Scientist: The target is a DUF2187 domain-containing protein: MKIKVGQKIKVNVVELKEKKEKFGVIEGIYEHHILINFGAYKSSINKAEIIAGEKFFVRKNREWIKVDKENL

The starting nanobody is: EVQLVESGGGLVQPGRSLTLSCAASGFTVREDQMGWYRQAPGKQRELVAAIFAEVIDYADSVKGRFTISRDNAKNSIYLQMNSLRPEDTALYYCAADVIGNDFNYWGQGTQVTVSS

The two are predicted to dock like this:
């Protein structure tokens, strides 16, 4: 599934040794990174980090769908 | 089954405040975009506020006066409406984007009337 601006996303991260979910909206898709609006701030995530196994999901039909490299 | 039930509407004087509530069932408000729309007689339905996680958006006409919020434990969203004006008079709808492409579920609406 190819990503689009405006899609709702989830990134699973470890902060302070706890697993946390961070939610945002894709604001821009560029050759090597994706700009995400997390509300309080905007930040980029490198496509290479997603390919290397960073847990990046898009919201569709009540499910979190993992985004594979062929869809970046 | 997805259901959205609004409450909290009523008749209030200009300058007063009112809080709308929307209880959701059949999905989790934490994980999907929710919003408030309103429709005044003879006008098109317009977005008032939307929330997805920490991402919040407001119509220019309500910015600074209205606040959208979410309570995940109650699976509900709210609209705090301050400094109400007669032009805020409308039927207010709770809406959810559960499919991932647009707001596709709607409540029955709750009437807000701002009049002397």
């Amino acid at each position: 599934m190819k990503i689009k601006v405006g899609q709702k996303i989830k990134v699973n991260v470890v902060e302070l040794k706890e697993k946390k979910e961070k939610f945002g909206v894709i604001e821009g898709i560029y050759e090597h990174h994706i700009l995400i609006n997390f509300g309080a701030y905007k930040s980029s995530i490198n496509k290479a980090e997603i390919i290397a196994g960073e847990k990046f999901f898009v919201r569709k039909n009540r499910e979190w769908i993992k985004v594979d490299k062929e869809n970046l | 089954e997805v259901q959205l039930v609004e409450s909290g509407g009523g008749l209030v004087q200009p300058g007063r405040s009112l809080t709308l509530s929307c209880a959701a069932s059949g999905f989790t408000v934490r994980e999907d975009q929710m919003g408030w729309y309103r429709q005044a007689p003879g006008k098109q339905r317009e977005l008032v506020a939307a929330i997805f996680a920490e991402v919040i958006d407001y119509a220019d006409s309500v910015k600074g006066r209205f606040t959208i919020s979410r309570d995940n434990a109650k699976n509900s969203i709210y609209l705090q409406m301050n400094s109400l004006r007669p032009e805020d008079t409308a039927l207010y709808y709770c809406a959810a984007d559960v499919i991932g492409n647009d707001f596709n579920y709607w409540g029955q609406g709750t009437q807000v009337t701002v009049s002397s």

The structures are models, so every effect on binding is predicted rather than measured.

The first round is E54V in the binder's CDR2, numbering sequentially along each chain. How does it fare?

Colleague: It is inferior by the score, so the starting design stays as the template. E54 only grazes the target's loop residues F38 and G39, yet with valine the binder has no reliable placement. Such faint contacts don't explain the loss.

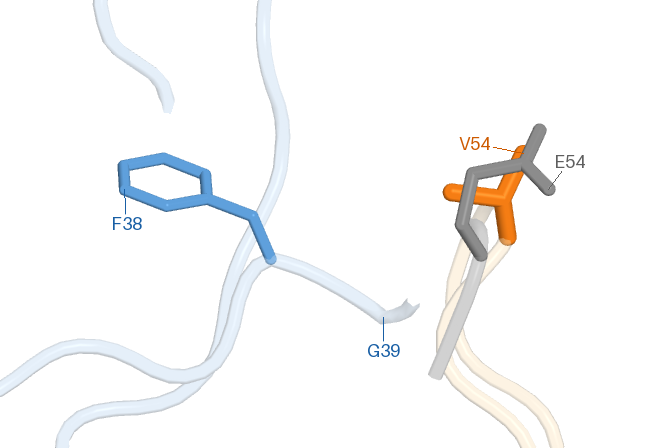
E54V beside target F38 and G39, with the old side chain gray, the new one orange and the target's residues blue. Each close-up shows one of several predicted models, with close polar atoms joined by dashes; the discussion ignores those that don't recur across predictions.

Scientist: What about V55R in CDR2 with I99D in CDR3?

Colleague: By the score, that pair is inferior. V55 rests against target V25, N37 and F38, while I99 makes a backbone-to-backbone hydrogen bond with target N61. The variant's position is uncertain. A long, charged arginine may suit that partly nonpolar patch poorly, but neither swap is isolated.

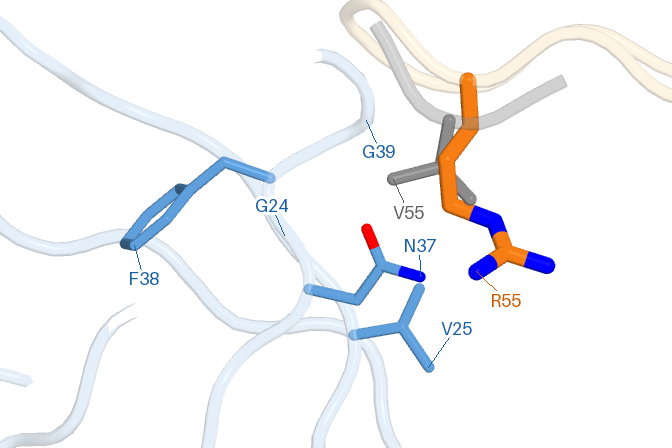
V55R with target V25, N37 and F38.

Scientist: And V55I with F103Y in CDR3?

Colleague: The score is about level, and the template stays. Isoleucine, branched and nonpolar like valine, keeps the packing against target V25 and N37, though not F38. Neither ring at binder position 103 touches the target consistently.

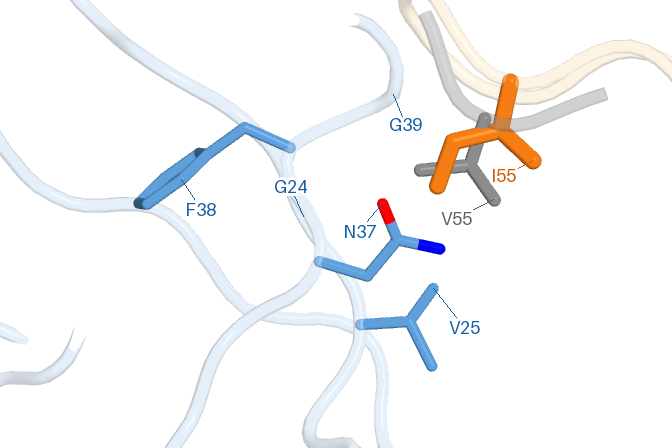
V55I near target V25, N37 and F38.

Scientist: What does D32E do in CDR1?

Colleague: It comes out inferior by the score. D32 forms a salt bridge with R59 on a target strand, and the glutamate variant cannot be placed with confidence. Since the charge is unchanged, the extra methylene may spoil the pairing geometry.

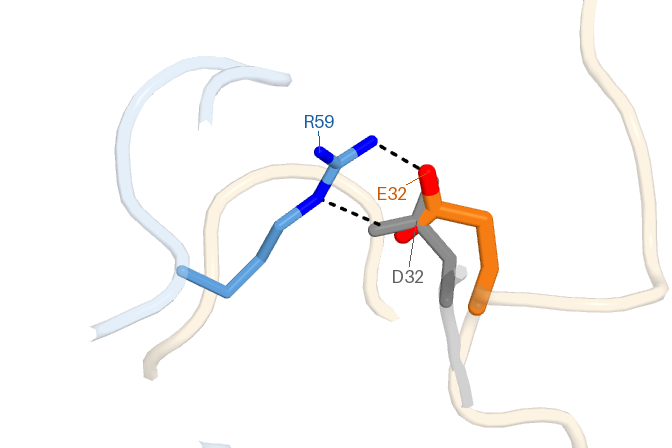
D32E beside target R59.

Scientist: How about G26E in CDR1 with D97L in CDR3?

Colleague: That design is far inferior by the score. G26 just brushes target R62, as D97 does target K8, and no dependable complex emerges after the swaps. Losing glycine's flexibility or putting leucine near a charged lysine could matter, but these light contacts don't settle it.

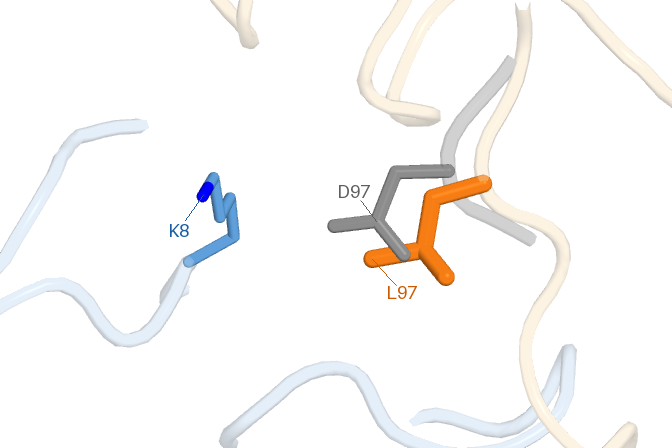
D97L near target K8, with the variant laid onto the template's pose.

Scientist: Suppose V55F comes with I99N?

Colleague: The result is inferior by the score. The binding mode becomes unclear, leaving the packing at target V25, N37 and F38 and the backbone bond to target N61 in doubt. Phenylalanine may be too bulky for valine's place, although asparagine could contribute.

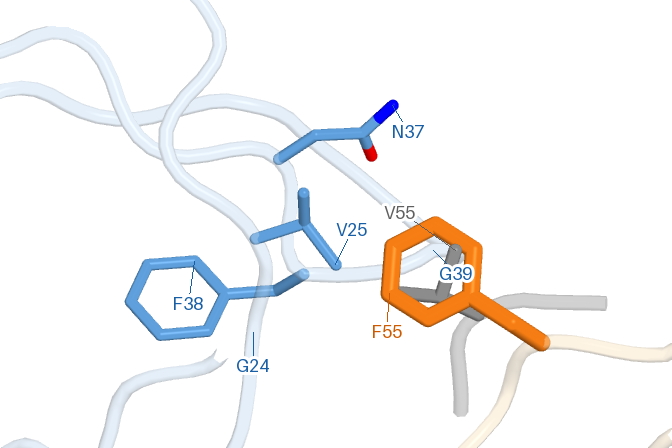
V55F with target V25, N37 and F38.

Scientist: And F52D with V55S, both in CDR2?

Colleague: Far inferior by the score. F52 lies against the target's strand residues K8, F23, G24 and V25, next to the patch V55 covers. The variant finds no convincing position, plausibly because two small polar side chains cannot replace that nonpolar surface.

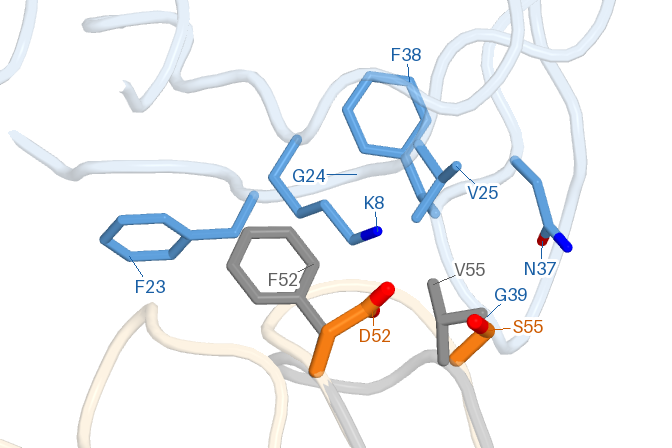
F52D and V55S laid onto the template's pose, near target K8, F23, V25 and F38.

Scientist: What happens with E31Y in CDR1 plus I99D?

Colleague: This pair is superior by the score, and both swaps enter the template. E31 has a salt bridge and a backbone hydrogen bond with target R59, whereas tyrosine packs against target F23, R59 and W64. Two aromatic rings and an arginine's flat charged group make natural neighbors for it. D99 keeps the backbone bond to target N61, which needs no particular side chain. The contacts point toward tyrosine, but the gain belongs to the pair.

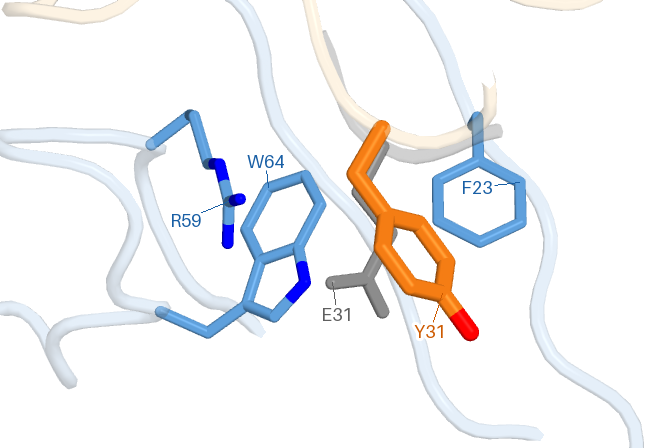
E31Y among target F23, R59 and W64.

Scientist: On that template, how does Q33W in CDR1 do?

Colleague: The score rates it inferior. Q33 both packs against and hydrogen-bonds to target K8. Tryptophan lies against target K8 and V25 but lacks that bond. Binder D32 gains a salt bridge and D97 a backbone hydrogen bond with the same lysine, while binder V98 loses its backbone bond to target R62. The large ring seems to shift the interface at a net cost.

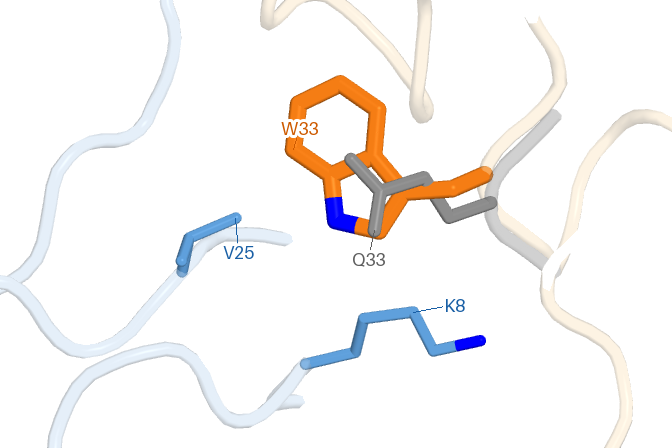
Q33W beside target K8 and V25.

Scientist: What of F52L with D99E?

Colleague: They are far inferior by the score. With no trustworthy placement, neither the packing around target F23 nor the backbone bond to target N61 is assured. Leucine is still nonpolar, so the flat ring may be what matters, though the longer acid could also hurt.

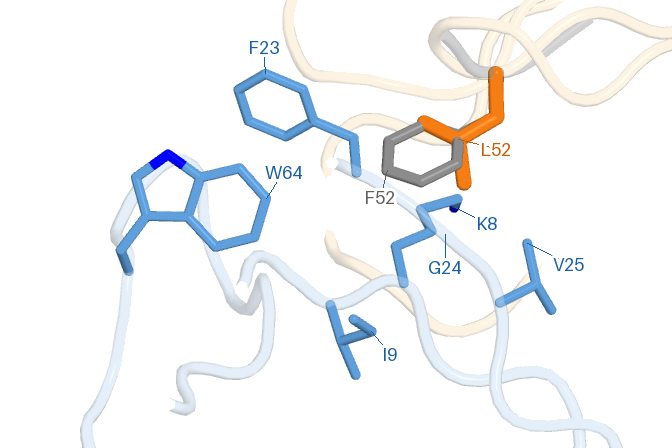
F52L with target K8, F23, G24 and V25.

Scientist: And D97N alone, in CDR3?

Colleague: It is superior by the score and joins the template. Aspartate and asparagine both merely skim target K8. The swap removes a negative charge while keeping a similar size and a polar group, but the contacts don't reveal why that helps.

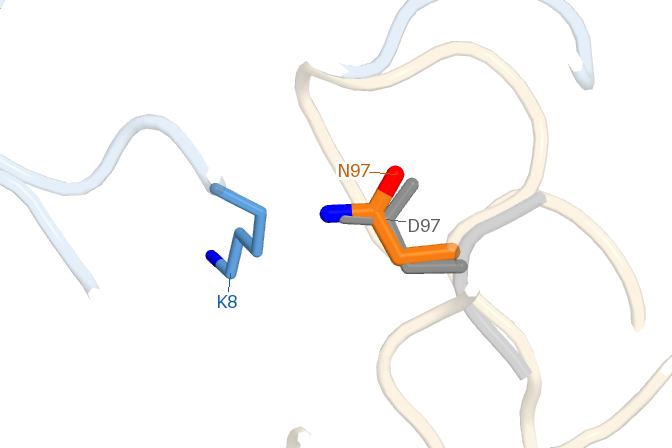
D97N near target K8.

Scientist: How does a round with Q33T and F52L turn out?

Colleague: By the score, it is far inferior. Q33 and F52 both engage target K8 in the template, and the variant's arrangement is unresolved. Threonine may be too short for glutamine's hydrogen bond. Both designs with F52L fare badly, which casts suspicion on leucine without isolating it.

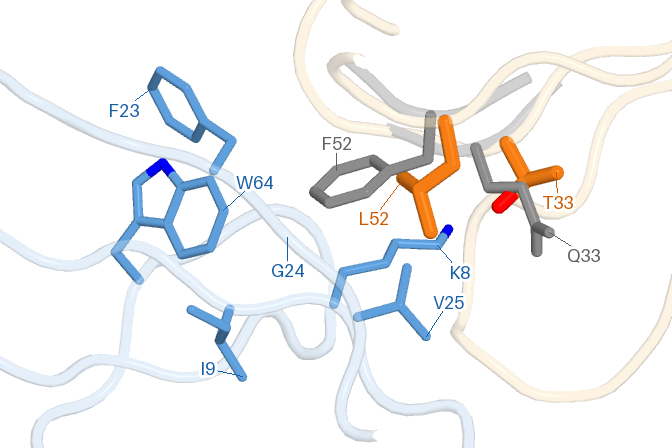
F52L and Q33T with target K8, F23 and V25.

Scientist: What about E54I and V55Y, side by side in CDR2?

Colleague: That combination is also far inferior by the score. E54 lightly touches target F38, G39 and A40, and V55 nestles against target V25, N37 and F38. The new contacts can't be read reliably. Tyrosine may crowd the patch, and the E54V round suggests that losing glutamate carries its own cost.

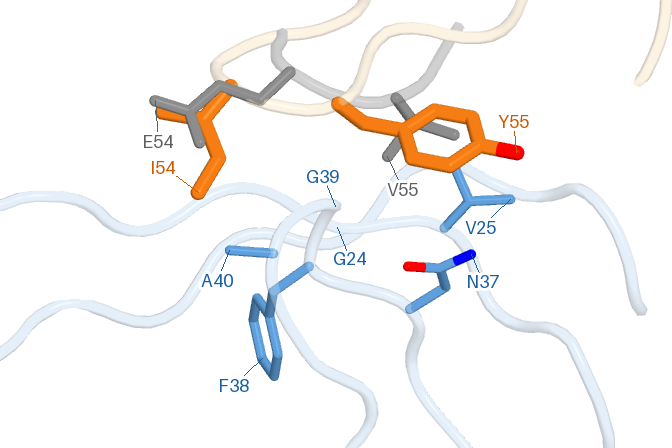
V55Y and E54I near target V25, N37, F38, G39 and A40.

Scientist: What does Y31Q do?

Colleague: It makes the design inferior by the score. Tyrosine's packing against target F23, R59 and W64 and its backbone bond to R59 give way to a hydrogen bond with W64. Binder R30 gains a salt bridge with target E21, but binder D32 stops packing against target R59. The new polar contacts apparently cannot make up for the ring.

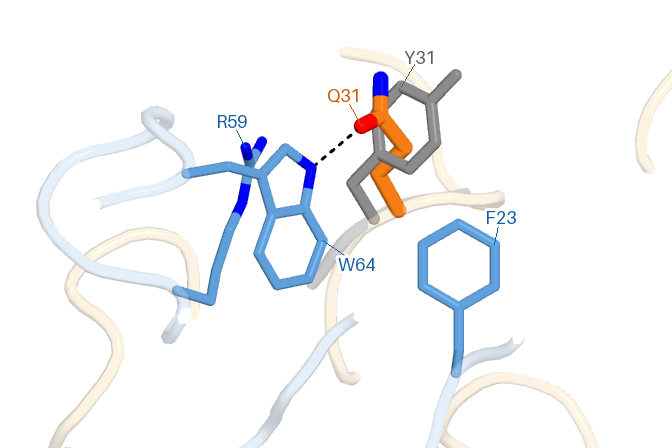
Y31Q among target F23, R59 and W64.

Scientist: And F52Q with N101Q in CDR3?

Colleague: The score puts them far inferior to the template. F52 covers the target strands around K8 and F23, while N101 hardly reaches target K4 and K60. The variant has no well-defined position. Trading the ring for a polar amide is the likelier cause, though the pairing leaves that open.

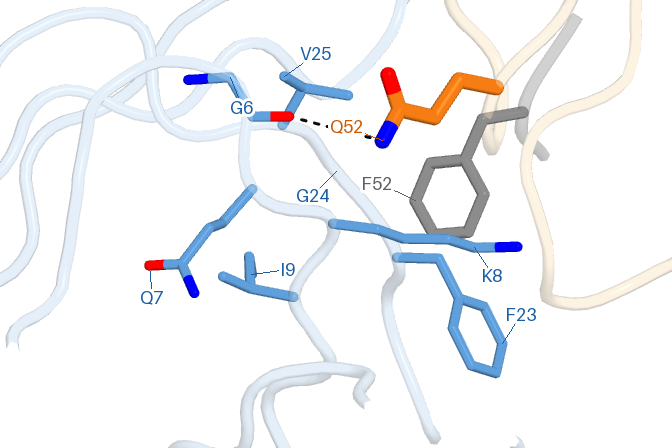
F52Q with target K8, F23, G24 and V25.

Scientist: How about G100N in CDR3?

Colleague: It proves far inferior by the score. Glycine sits at the fringe of target R59, K60 and N61, whereas asparagine grazes target K8 instead. Binder Q33 loses its hydrogen bond and packing with that lysine, and binder D32 loses its packing against target R59. Glycine may permit a loop shape that keeps CDR1 seated too.

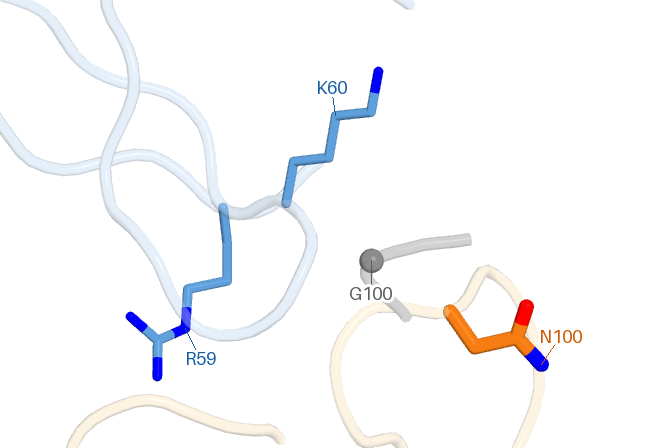
G100N near target R59 and K60.

Scientist: What comes of A53G in CDR2 with V98L in CDR3?

Colleague: That pair is far superior by the score and becomes the template. Alanine's packing against target F23 fades to a light touch with glycine. Leucine keeps valine's packing and backbone bond with target R62, though not its backbone bond to target N61. Binder R30 gains a salt bridge with target E21, and binder F52 stops packing against target V25. The loops may settle more favorably, but the contacts don't account for so large a gain or single out either swap.

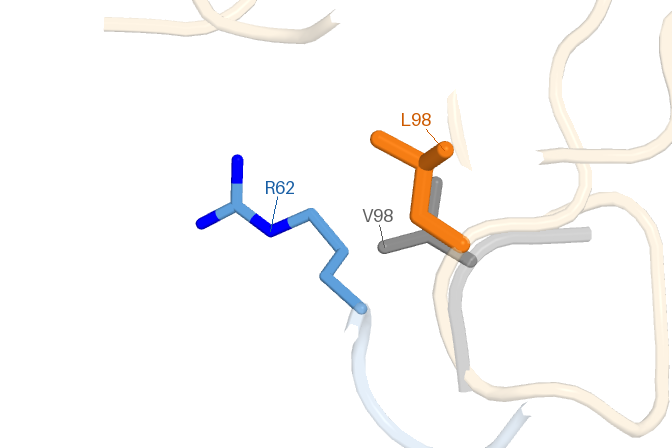
V98L beside target R62.

Scientist: Which design is best overall?

Colleague: The one carrying E31Y, A53G, D97N, V98L and I99D. It is far superior to the start by the score, and its interface is predicted with confidence: EVQLVESGGGLVQPGRSLTLSCAASGFTVRYDQMGWYRQAPGKQRELVAAIFGEVIDYADSVKGRFTISRDNAKNSIYLQMNSLRPEDTALYYCAANLDGNDFNYWGQGTQVTVSS

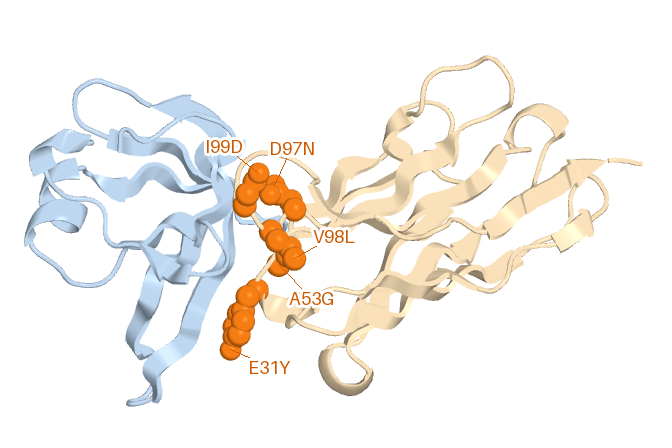
The final complex, with the target pale blue, the binder pale orange and side chains that differ from the start as orange spheres.

Scientist: So what does this target want from a binder?

Colleague: The predictions favor aromatic rings on the target's strands: binder Y31 against target F23 and W64, and binder F52 against target K8, F23 and G24. Around them, they favor polar partners of suitable reach, with binder R30, D32 and Q33 meeting target E21, R59 and K8, respectively. Binder position 55 suits a compact, branched nonpolar side chain.

Along the target's K60 to R62 stretch, the modeled grip relies largely on backbone hydrogen bonds, from binder G26 and L98 to target R62 and from binder D99 to target N61. Binder N101 adds a hydrogen bond to target K60. In the binder, the predictions also favor asparagine at 97, glycine at 100, and G53 together with L98.

They disfavor lengthening D32, putting tryptophan at 33 or making E54 nonpolar. Replacing F52, or putting an aromatic, charged or small polar residue at 55, also looks unfavorable, though that evidence comes only from paired swaps.